Student: The target is a DUF6922 domain-containing protein from Bacteroidota: MEAAAEKSADNIATIFPKELFWDVNPSHLDVQEDKDLIIPRALYATTESTFTSDIMRLERLYKRTEIVKELKSTKERISNMVCTMVAKRYQIKHFSRY

The starting antibody Fv is: VH: QVQLQESGPGLVKPSETLSLTCTVSGFSVTDYALHWVRQAPGKGLEWLGVIITDGGTAYNTPFTSRLTISVDTSKNQFSLKLSSVTAADTAVYYCARHNRYALDHWGQGTLVTVSS VL: EIVLTQSPDFQSVTPKEKVTITCRASQSIGGQLHWYQQKPDQSPKLLIKHADILESGIPSRFSGSGSGTDFTLTINSLEAEDAATYYCQQKLNPRVTFGQGTKLEIK

Structure prediction before any mutation:
Amino acid sequence: MEAAAEKSADNIATIFPKELFWDVNPSHLDVQEDKDLIIPRALYATTESTFTSDIMRLERLYKRTEIVKELKSTKERISNMVCTMVAKRYQIKHFSRY
Amino acid sequence: QVQLQESGPGLVKPSETLSLTCTVSGFSVTDYALHWVRQAPGKGLEWLGVIITDGGTAYNTPFTSRLTISVDTSKNQFSLKLSSVTAADTAVYYCARHNRYALDHWGQGTLVTVSS
Amino acid sequence: EIVLTQSPDFQSVTPKEKVTITCRASQSIGGQLHWYQQKPDQSPKLLIKHADILESGIPSRFSGSGSGTDFTLTINSLEAEDAATYYCQQKLNPRVTFGQGTKLEIK
Repeated sequence: MEAAAEKSADNIATIFPKELFWDVNPSHLDVQEDKDLIIPRALYATTESTFTSDIMRLERLYKRTEIVKELKSTKERISNMVCTMVAKRYQIKHFSRY
Repeated sequence: QVQLQESGPGLVKPSETLSLTCTVSGFSVTDYALHWVRQAPGKGLEWLGVIITDGGTAYNTPFTSRLTISVDTSKNQFSLKLSSVTAADTAVYYCARHNRYALDHWGQGTLVTVSS
Repeated sequence: EIVLTQSPDFQSVTPKEKVTITCRASQSIGGQLHWYQQKPDQSPKLLIKHADILESGIPSRFSGSGSGTDFTLTINSLEAEDAATYYCQQKLNPRVTFGQGTKLEIK
């Protein structure tokens, strides 16, 4: 029920806080075509206290391998602390944004 | 074909309000962050402020008391008002579109002279 | 607040020379630096995004590099049409900062 509705309603504007997309209209973003933007932006304002909920929201849309791939290649200002928390959660080698 | 065009009076008297409009085509003013940037004669680019997709604004610190940026969705325009102008506000004023990371499209610019 | 400082402010250059312009950020901005070209009496034009990605339609003689605080724009074989002022730009969402500009003139 929720899986089919969320797939058909893959409107980024309803899934993520709009302030993460100050420069584009998130209702025009496509989950597959724009994952290079969506994945880093979803973790842009993430803190230690918000990490679990923020990463779980992403995991509803993307596989762990997709999340890691985009975080490793992004030009967005993702903190190295977020990269550390992702590496710990997925039990992979440490990586940094730079 | 994305286009932005500034319009407004080219001459403004000191202490009055400078008012400019940017008319856009090829996109909706609600779909992108939209900026005003100015350039005094012979000087560099000075960022004035932005209106973002949810209608929020942010202004460069020296201008926070004098600057208002707003959008008119029915006309597909956004505008700048700068109050209490002086000769130091003489500049070419640009509107620009922010797409994801950078200001990818700019208007042609309009010169505003502040003179009595 | 992030300050971008360009070097040099002005450079007189000869065609076919390699030209290097630098931009230094007051604190790390990762790869979030963009370059604009402004020819006399024209609006600025996006040249390079994310430090090293050429915008579509920009000649391959232009290149960018750097990350963190130190960034470089390179013109490998200067042409007369490259006489312009060059600006670096960063954003600290949604706020924008420009460097002071580097003017290139042909001699």

Tutor: All structures and changes in binding described here are predictions rather than measurements.

Student: Numbering each chain sequentially, with H: for heavy, L: for light and no prefix for the target, what does H:p.Arg100Met do?

Tutor: H:Arg100, in CDR-H3, forms a salt bridge with Asp36 and rests against Leu37, both helical target residues. The mutant is less likely to bind, by the model, and has no reliable pose. Methionine is long but uncharged, so losing the bridge probably matters.

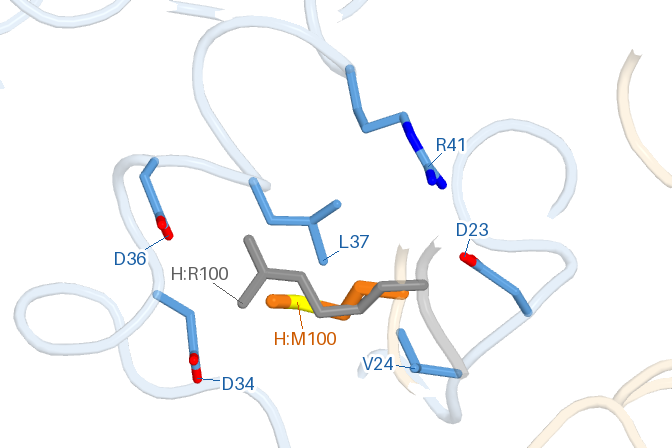
H:p.Arg100Met is shown with the old side chain gray, the new one orange, and target residues, including Asp36 and Leu37, blue. Dashes in these pictures mark polar contacts in a single prediction; the text counts only contacts that most of the models share.

Student: What about H:p.Asp31Gly?

Tutor: In CDR-H1, H:Asp31 hydrogen-bonds to Asn25 through both backbone and side chain. The model rates binding less likely than for the start and cannot place the mutant with confidence. Glycine removes the side chain and may loosen the loop.

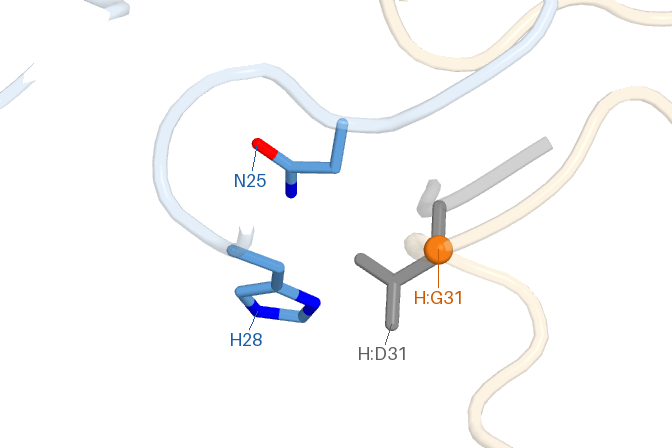
H:p.Asp31Gly appears beside target Asn25 and His28.

Student: And L:p.Ile53Arg?

Tutor: L:Ile53, in CDR-L2, only grazes Lys75. Predicted binding becomes less likely, with no dependable pose. Arginine may be repelled by that positive lysine.

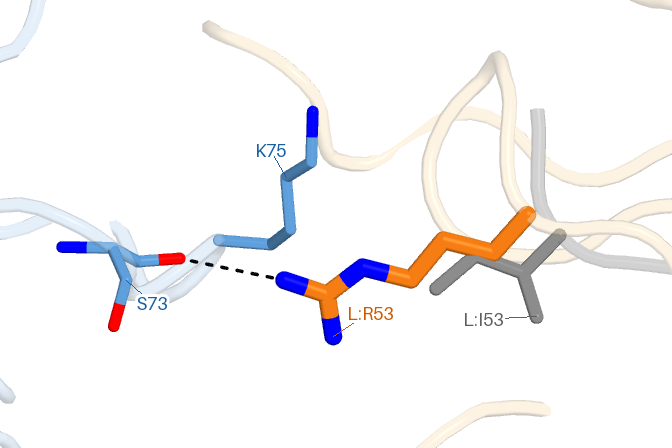
L:p.Ile53Arg is drawn with target Ser73 and Lys75.

Student: How does H:p.Arg100Tyr fare?

Tutor: It replaces the arginine touching Asp36 and Leu37. By the model, this mutant is less likely to bind, and its placement is uncertain. A ring could lean on leucine, but offers aspartate no opposite charge.

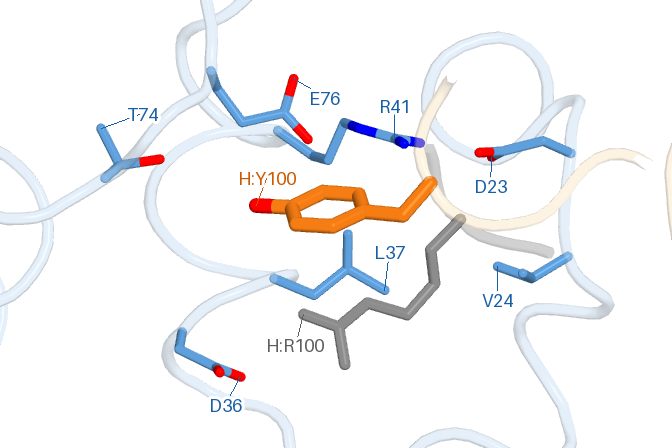
H:p.Arg100Tyr is shown among target Asp36, Leu37, Arg41 and Glu76.

Student: What happens with L:p.Asp52Ile?

Tutor: L:Asp52 makes a salt bridge from CDR-L2 to Lys75. Binding is less likely in the prediction, which settles on no clear pose. A hydrocarbon side chain presumably leaves the lysine without its partner.

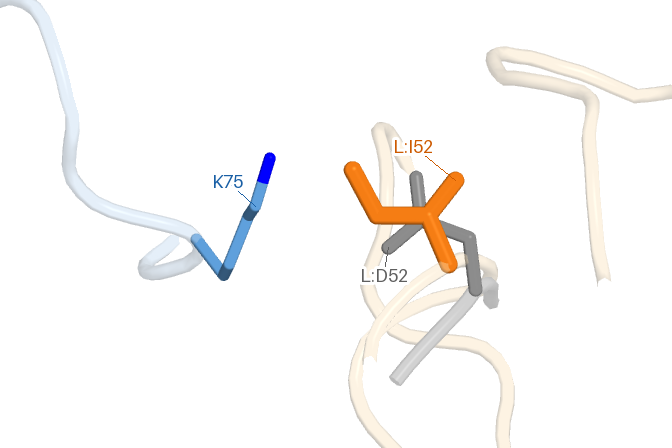
L:p.Asp52Ile appears next to target Lys75.

Student: What of H:p.Arg100Ser?

Tutor: A small polar residue takes the arginine's place by Asp36 and Leu37. The model finds this less likely to bind and gives no trustworthy arrangement. Serine probably lacks both the reach and the charge.

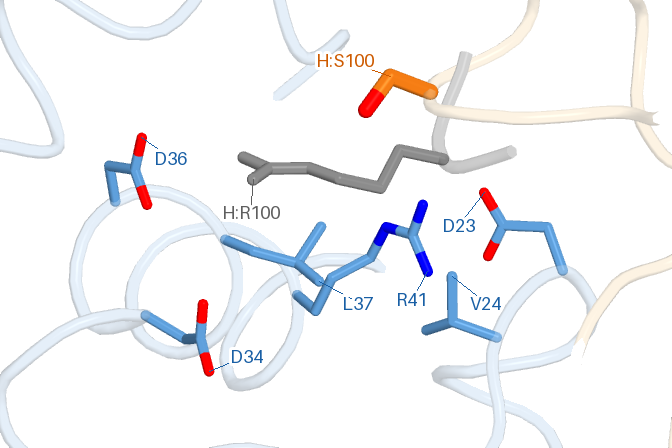
H:p.Arg100Ser is drawn with target Asp34, Asp36 and Leu37.

Student: And H:p.Arg100Glu?

Tutor: This reverses the charge paired with Asp36. The computed chance of binding falls, and the new contacts are uncertain. Repulsion between the two acids is a plausible cause.

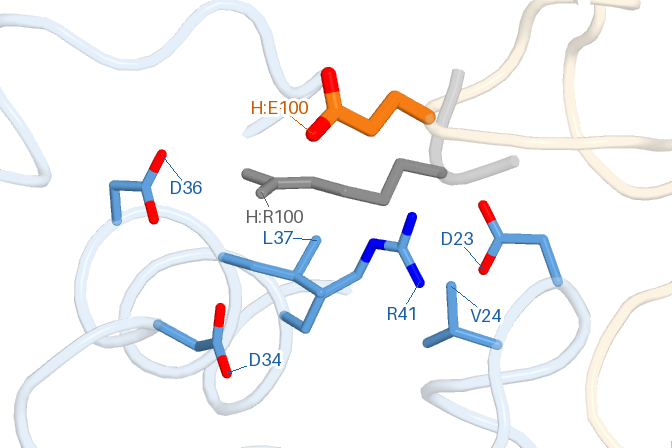
H:p.Arg100Glu is overlaid on the earlier design's pose, near target Asp34, Asp36 and Leu37.

Student: What does L:p.Gln32Arg do?

Tutor: L:Gln32, in CDR-L1, hydrogen-bonds to the Lys75 backbone and lies against Lys75 and Arg77. The mutant is less likely to bind, by the model, and lacks a convincing pose. Those basic neighbours probably disfavor another positive charge. The start remains the current lead.

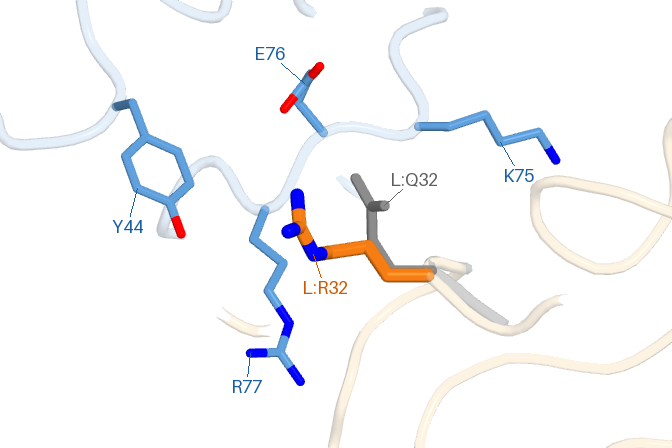
L:p.Gln32Arg is superimposed on the earlier design's pose, beside target Lys75, Glu76 and Arg77.

Student: How about H:p.Ile52Ala?

Tutor: H:Ile52, in CDR-H2, sits against Trp22 in a target loop. The model makes this mutant more likely to bind, so it becomes the current lead. Alanine still touches Trp22, now joined by H:Ala33 and H:His98. That histidine also gains a hydrogen bond to Asp23, while H:Thr53 loses one to the Phe21 backbone. The smaller side chain may let the tryptophan settle between the heavy-chain loops.

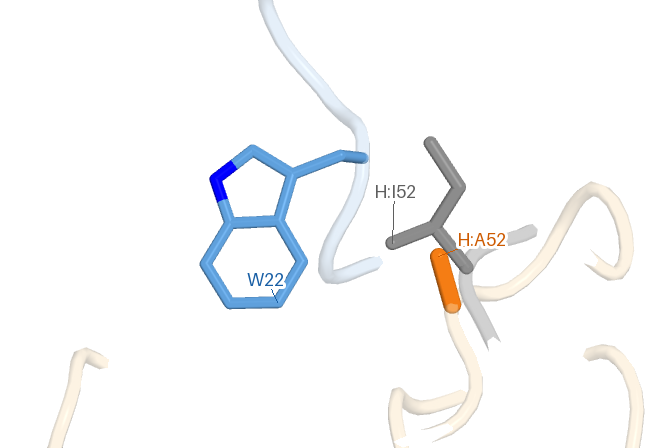
H:p.Ile52Ala is shown with target Trp22.

Student: What comes of L:p.Pro94Lys?

Tutor: L:Pro94, in CDR-L3, has no consistent target contact. Binding is predicted to be about as likely as before, so the current lead keeps proline. Lysine reaches Trp22 and H:Asp31 gains a hydrogen bond to His28, without evident benefit.

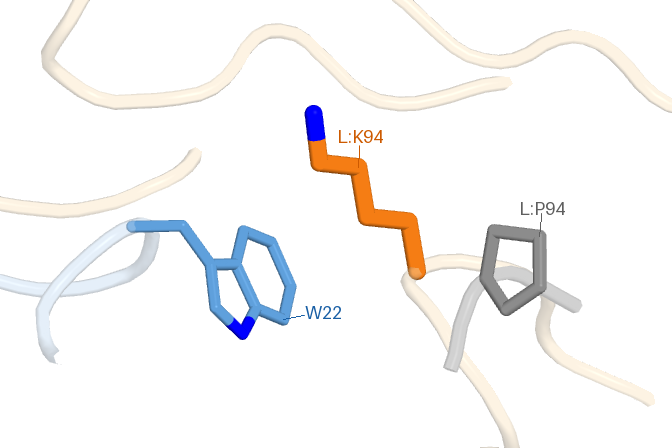
L:p.Pro94Lys appears beside target Trp22.

Student: And H:p.Arg100Tyr, now alongside H:Ala52?

Tutor: The arginine still pairs with Asp36 and touches Leu37 in the current lead. Replacing it again makes binding less likely, by the model, with no reliable pose. The need for its charge seems to persist.

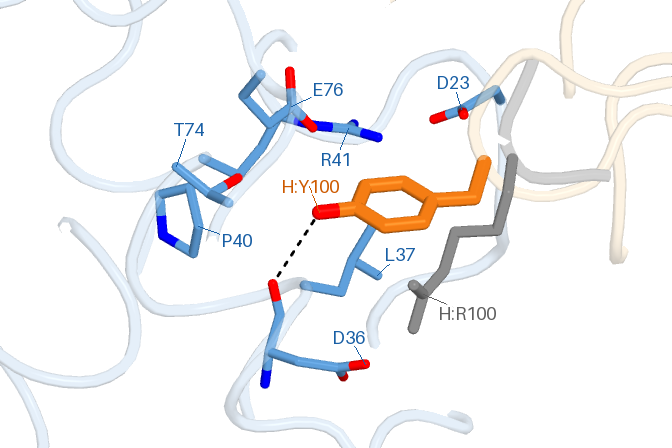
H:p.Arg100Tyr is drawn among target Asp36, Leu37, Pro40 and Arg41.

Student: What about L:p.Lys91Glu?

Tutor: L:Lys91, in CDR-L3, lies against Trp22. This mutant is more likely to bind, by the model, and takes over as the current lead. Glutamate keeps that contact and its backbone hydrogen-bonds to Arg77, while L:Pro94 now meets Trp22. An acid probably suits the nearby target arginines better; in the starting design, the lysine sits close to Arg41.

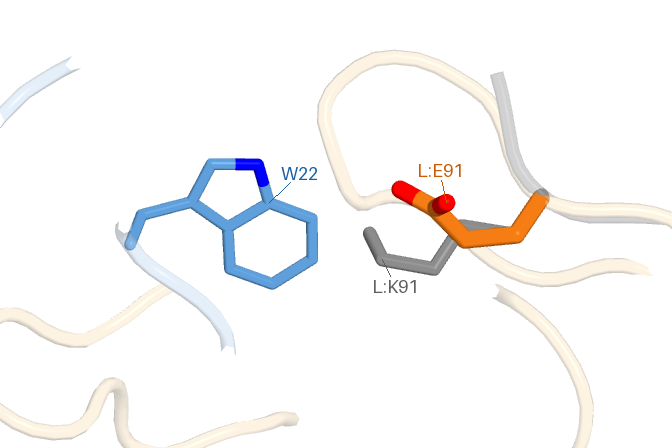
L:p.Lys91Glu is shown next to target Trp22.

Student: How does H:p.Asp31Leu compare?

Tutor: H:Asp31 has its backbone and side-chain hydrogen bonds to Asn25. With leucine, modelled binding is less likely than for the current lead. It rests against Asn25 and His28 without those bonds, although H:Thr53 gains one to the Val24 backbone. Together with the glycine mutant, this suggests the position needs a hydrogen-bonding side chain.

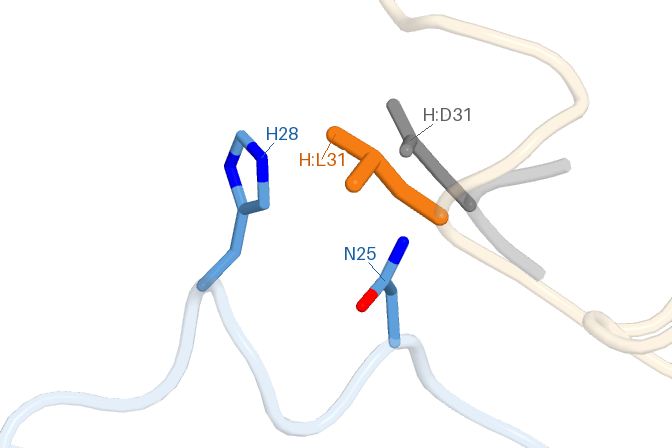
H:p.Asp31Leu appears with target Asn25 and His28.

Student: And L:p.Leu92Lys?

Tutor: L:Leu92, in CDR-L3, leans on Arg77. The predicted likelihood of binding is essentially unchanged, and the current lead stands. Lysine makes the same contact, perhaps using its hydrocarbon stem much as leucine uses its side chain.

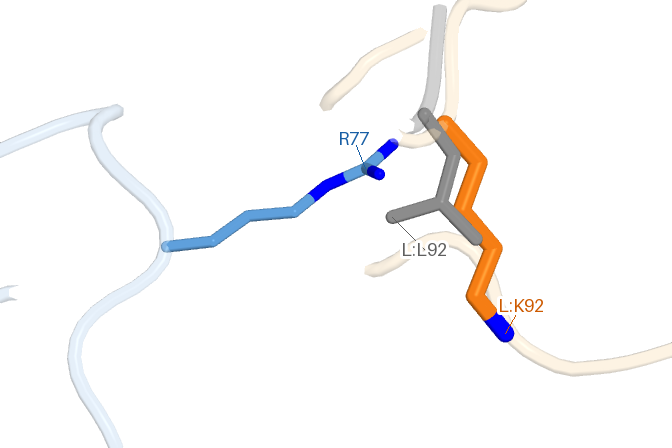
L:p.Leu92Lys is drawn beside target Arg77.

Student: What does H:p.His98Met do?

Tutor: H:His98, in CDR-H3, touches Trp22 and Asp23 and hydrogen-bonds to the latter. The model judges the mutant more likely to bind, making it the current lead. Methionine keeps only the packing against Asp23, and Trp22 also loses contact with H:Ala33 and, largely, L:Pro94. However, hydrogen bonds form from the H:Thr30 backbone to Asn25, H:Asp31 to His28, and H:Thr53 to the Phe21 backbone. A flexible side chain may let neighbouring loops seat better.

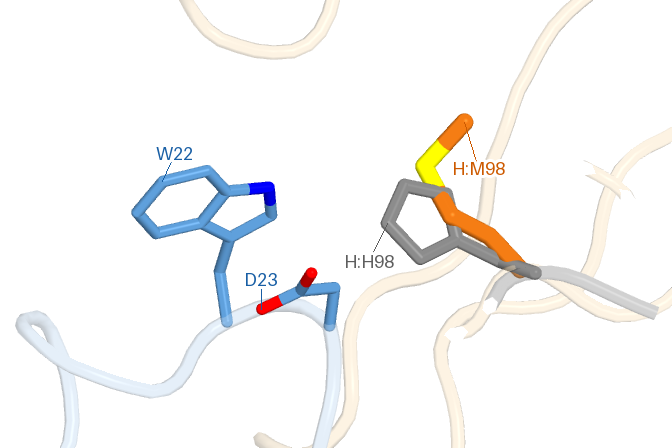
H:p.His98Met is shown with target Trp22 and Asp23.

Student: What about L:p.Pro94Lys in this background?

Tutor: Here the proline just brushes Trp22. Binding becomes more likely, by the model, and this mutant is now the current lead. Lysine, H:Ala33 and H:Met98 all pack against Trp22. H:Arg100 gains a salt bridge to Asp34, giving up one to Glu76 and a hydrogen bond to the Asp36 backbone, while H:Tyr101 loses its bond to Glu76. Since the same mutation is neutral earlier, its benefit may depend on L:Glu91, H:Met98 or both.

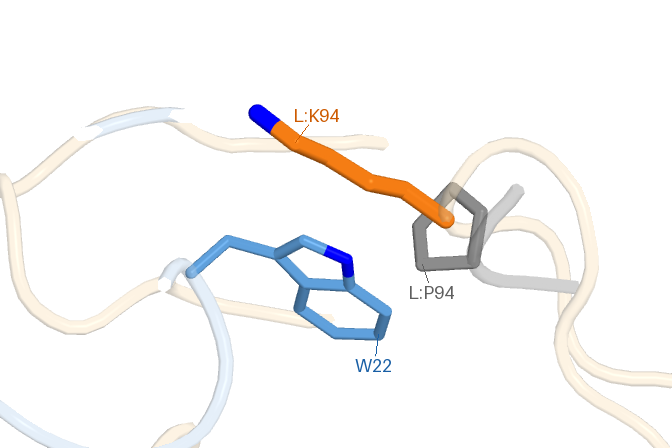
L:p.Pro94Lys is drawn next to target Trp22.

Student: How does H:p.Asn99Phe fare?

Tutor: H:Asn99, in CDR-H3, makes only glancing contact with Asp23 and Val24. The mutant is computed to be less likely to bind than the current lead. Phenylalanine presses against Val24, but H:Thr53 loses its packing with Trp22 and Asp23. The bulky ring may nudge that target loop out of place.

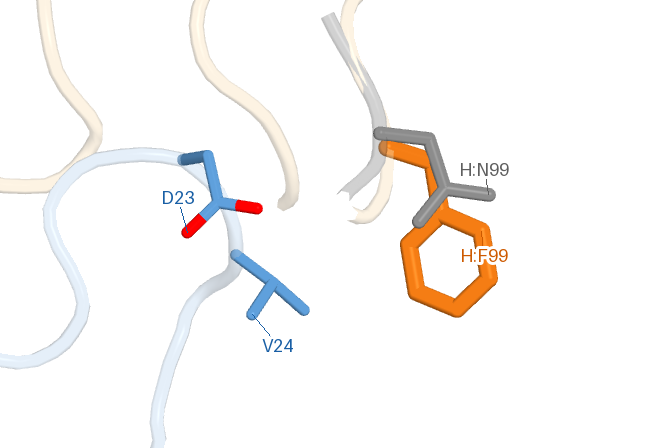
H:p.Asn99Phe appears beside target Asp23 and Val24.

Student: And L:p.Asp52Arg?

Tutor: L:Asp52 still forms its salt bridge with Lys75. Reversing the charge leaves the antibody less likely to bind, by the model. Two positive groups now sit close together, and H:Arg100 loses its bridge to Asp34. As with isoleucine, the missing acid probably matters, here with repulsion added.

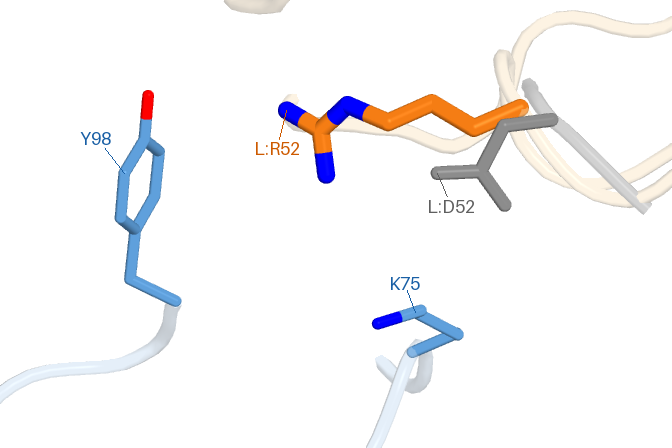
L:p.Asp52Arg is shown with target Lys75 and Tyr98.

Student: Which design comes out best overall?

Tutor: The one carrying H:p.Ile52Ala, H:p.His98Met, L:p.Lys91Glu and L:p.Pro94Lys. By the model, it is far more likely to bind than the start, and its interface is confidently predicted.

Its sequence is: VH: QVQLQESGPGLVKPSETLSLTCTVSGFSVTDYALHWVRQAPGKGLEWLGVIATDGGTAYNTPFTSRLTISVDTSKNQFSLKLSSVTAADTAVYYCARMNRYALDHWGQGTLVTVSS VL: EIVLTQSPDFQSVTPKEKVTITCRASQSIGGQLHWYQQKPDQSPKLLIKHADILESGIPSRFSGSGSGTDFTLTINSLEAEDAATYYCQQELNKRVTFGQGTKLEIK

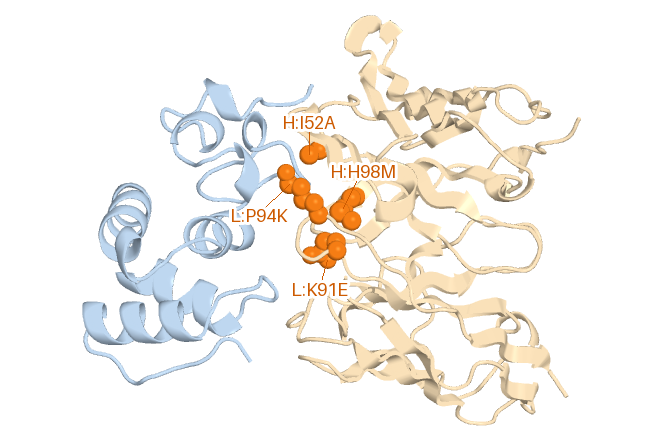
The whole final complex is shown with the target pale blue, the binder pale orange, and side chains that differ from the start as orange spheres.

Student: So what does this target want from a binder?

Tutor: The predictions favor a close fit around the target loop from Phe21 to Asn25. Small H:Ala33 and H:Ala52 and flexible H:Met98 and L:Lys94 surround Trp22, together with H:Tyr101. H:Thr53 hydrogen-bonds to the loop's backbone, and polar H:Asp31 engages Asn25 and His28.

They also favor complementary charges: arginine at H:100 for Asp34 and Asp36, aspartate at L:52 for Lys75, and glutamate at L:91, which forms a salt bridge with Arg77 in the final design. L:92 tolerates either leucine or lysine.

They argue against replacing H:Arg100 or L:Asp52, stripping the polar side chain from H:31, putting a bulky ring at H:99, or placing arginine near Lys75 at L:32, L:52 or L:53.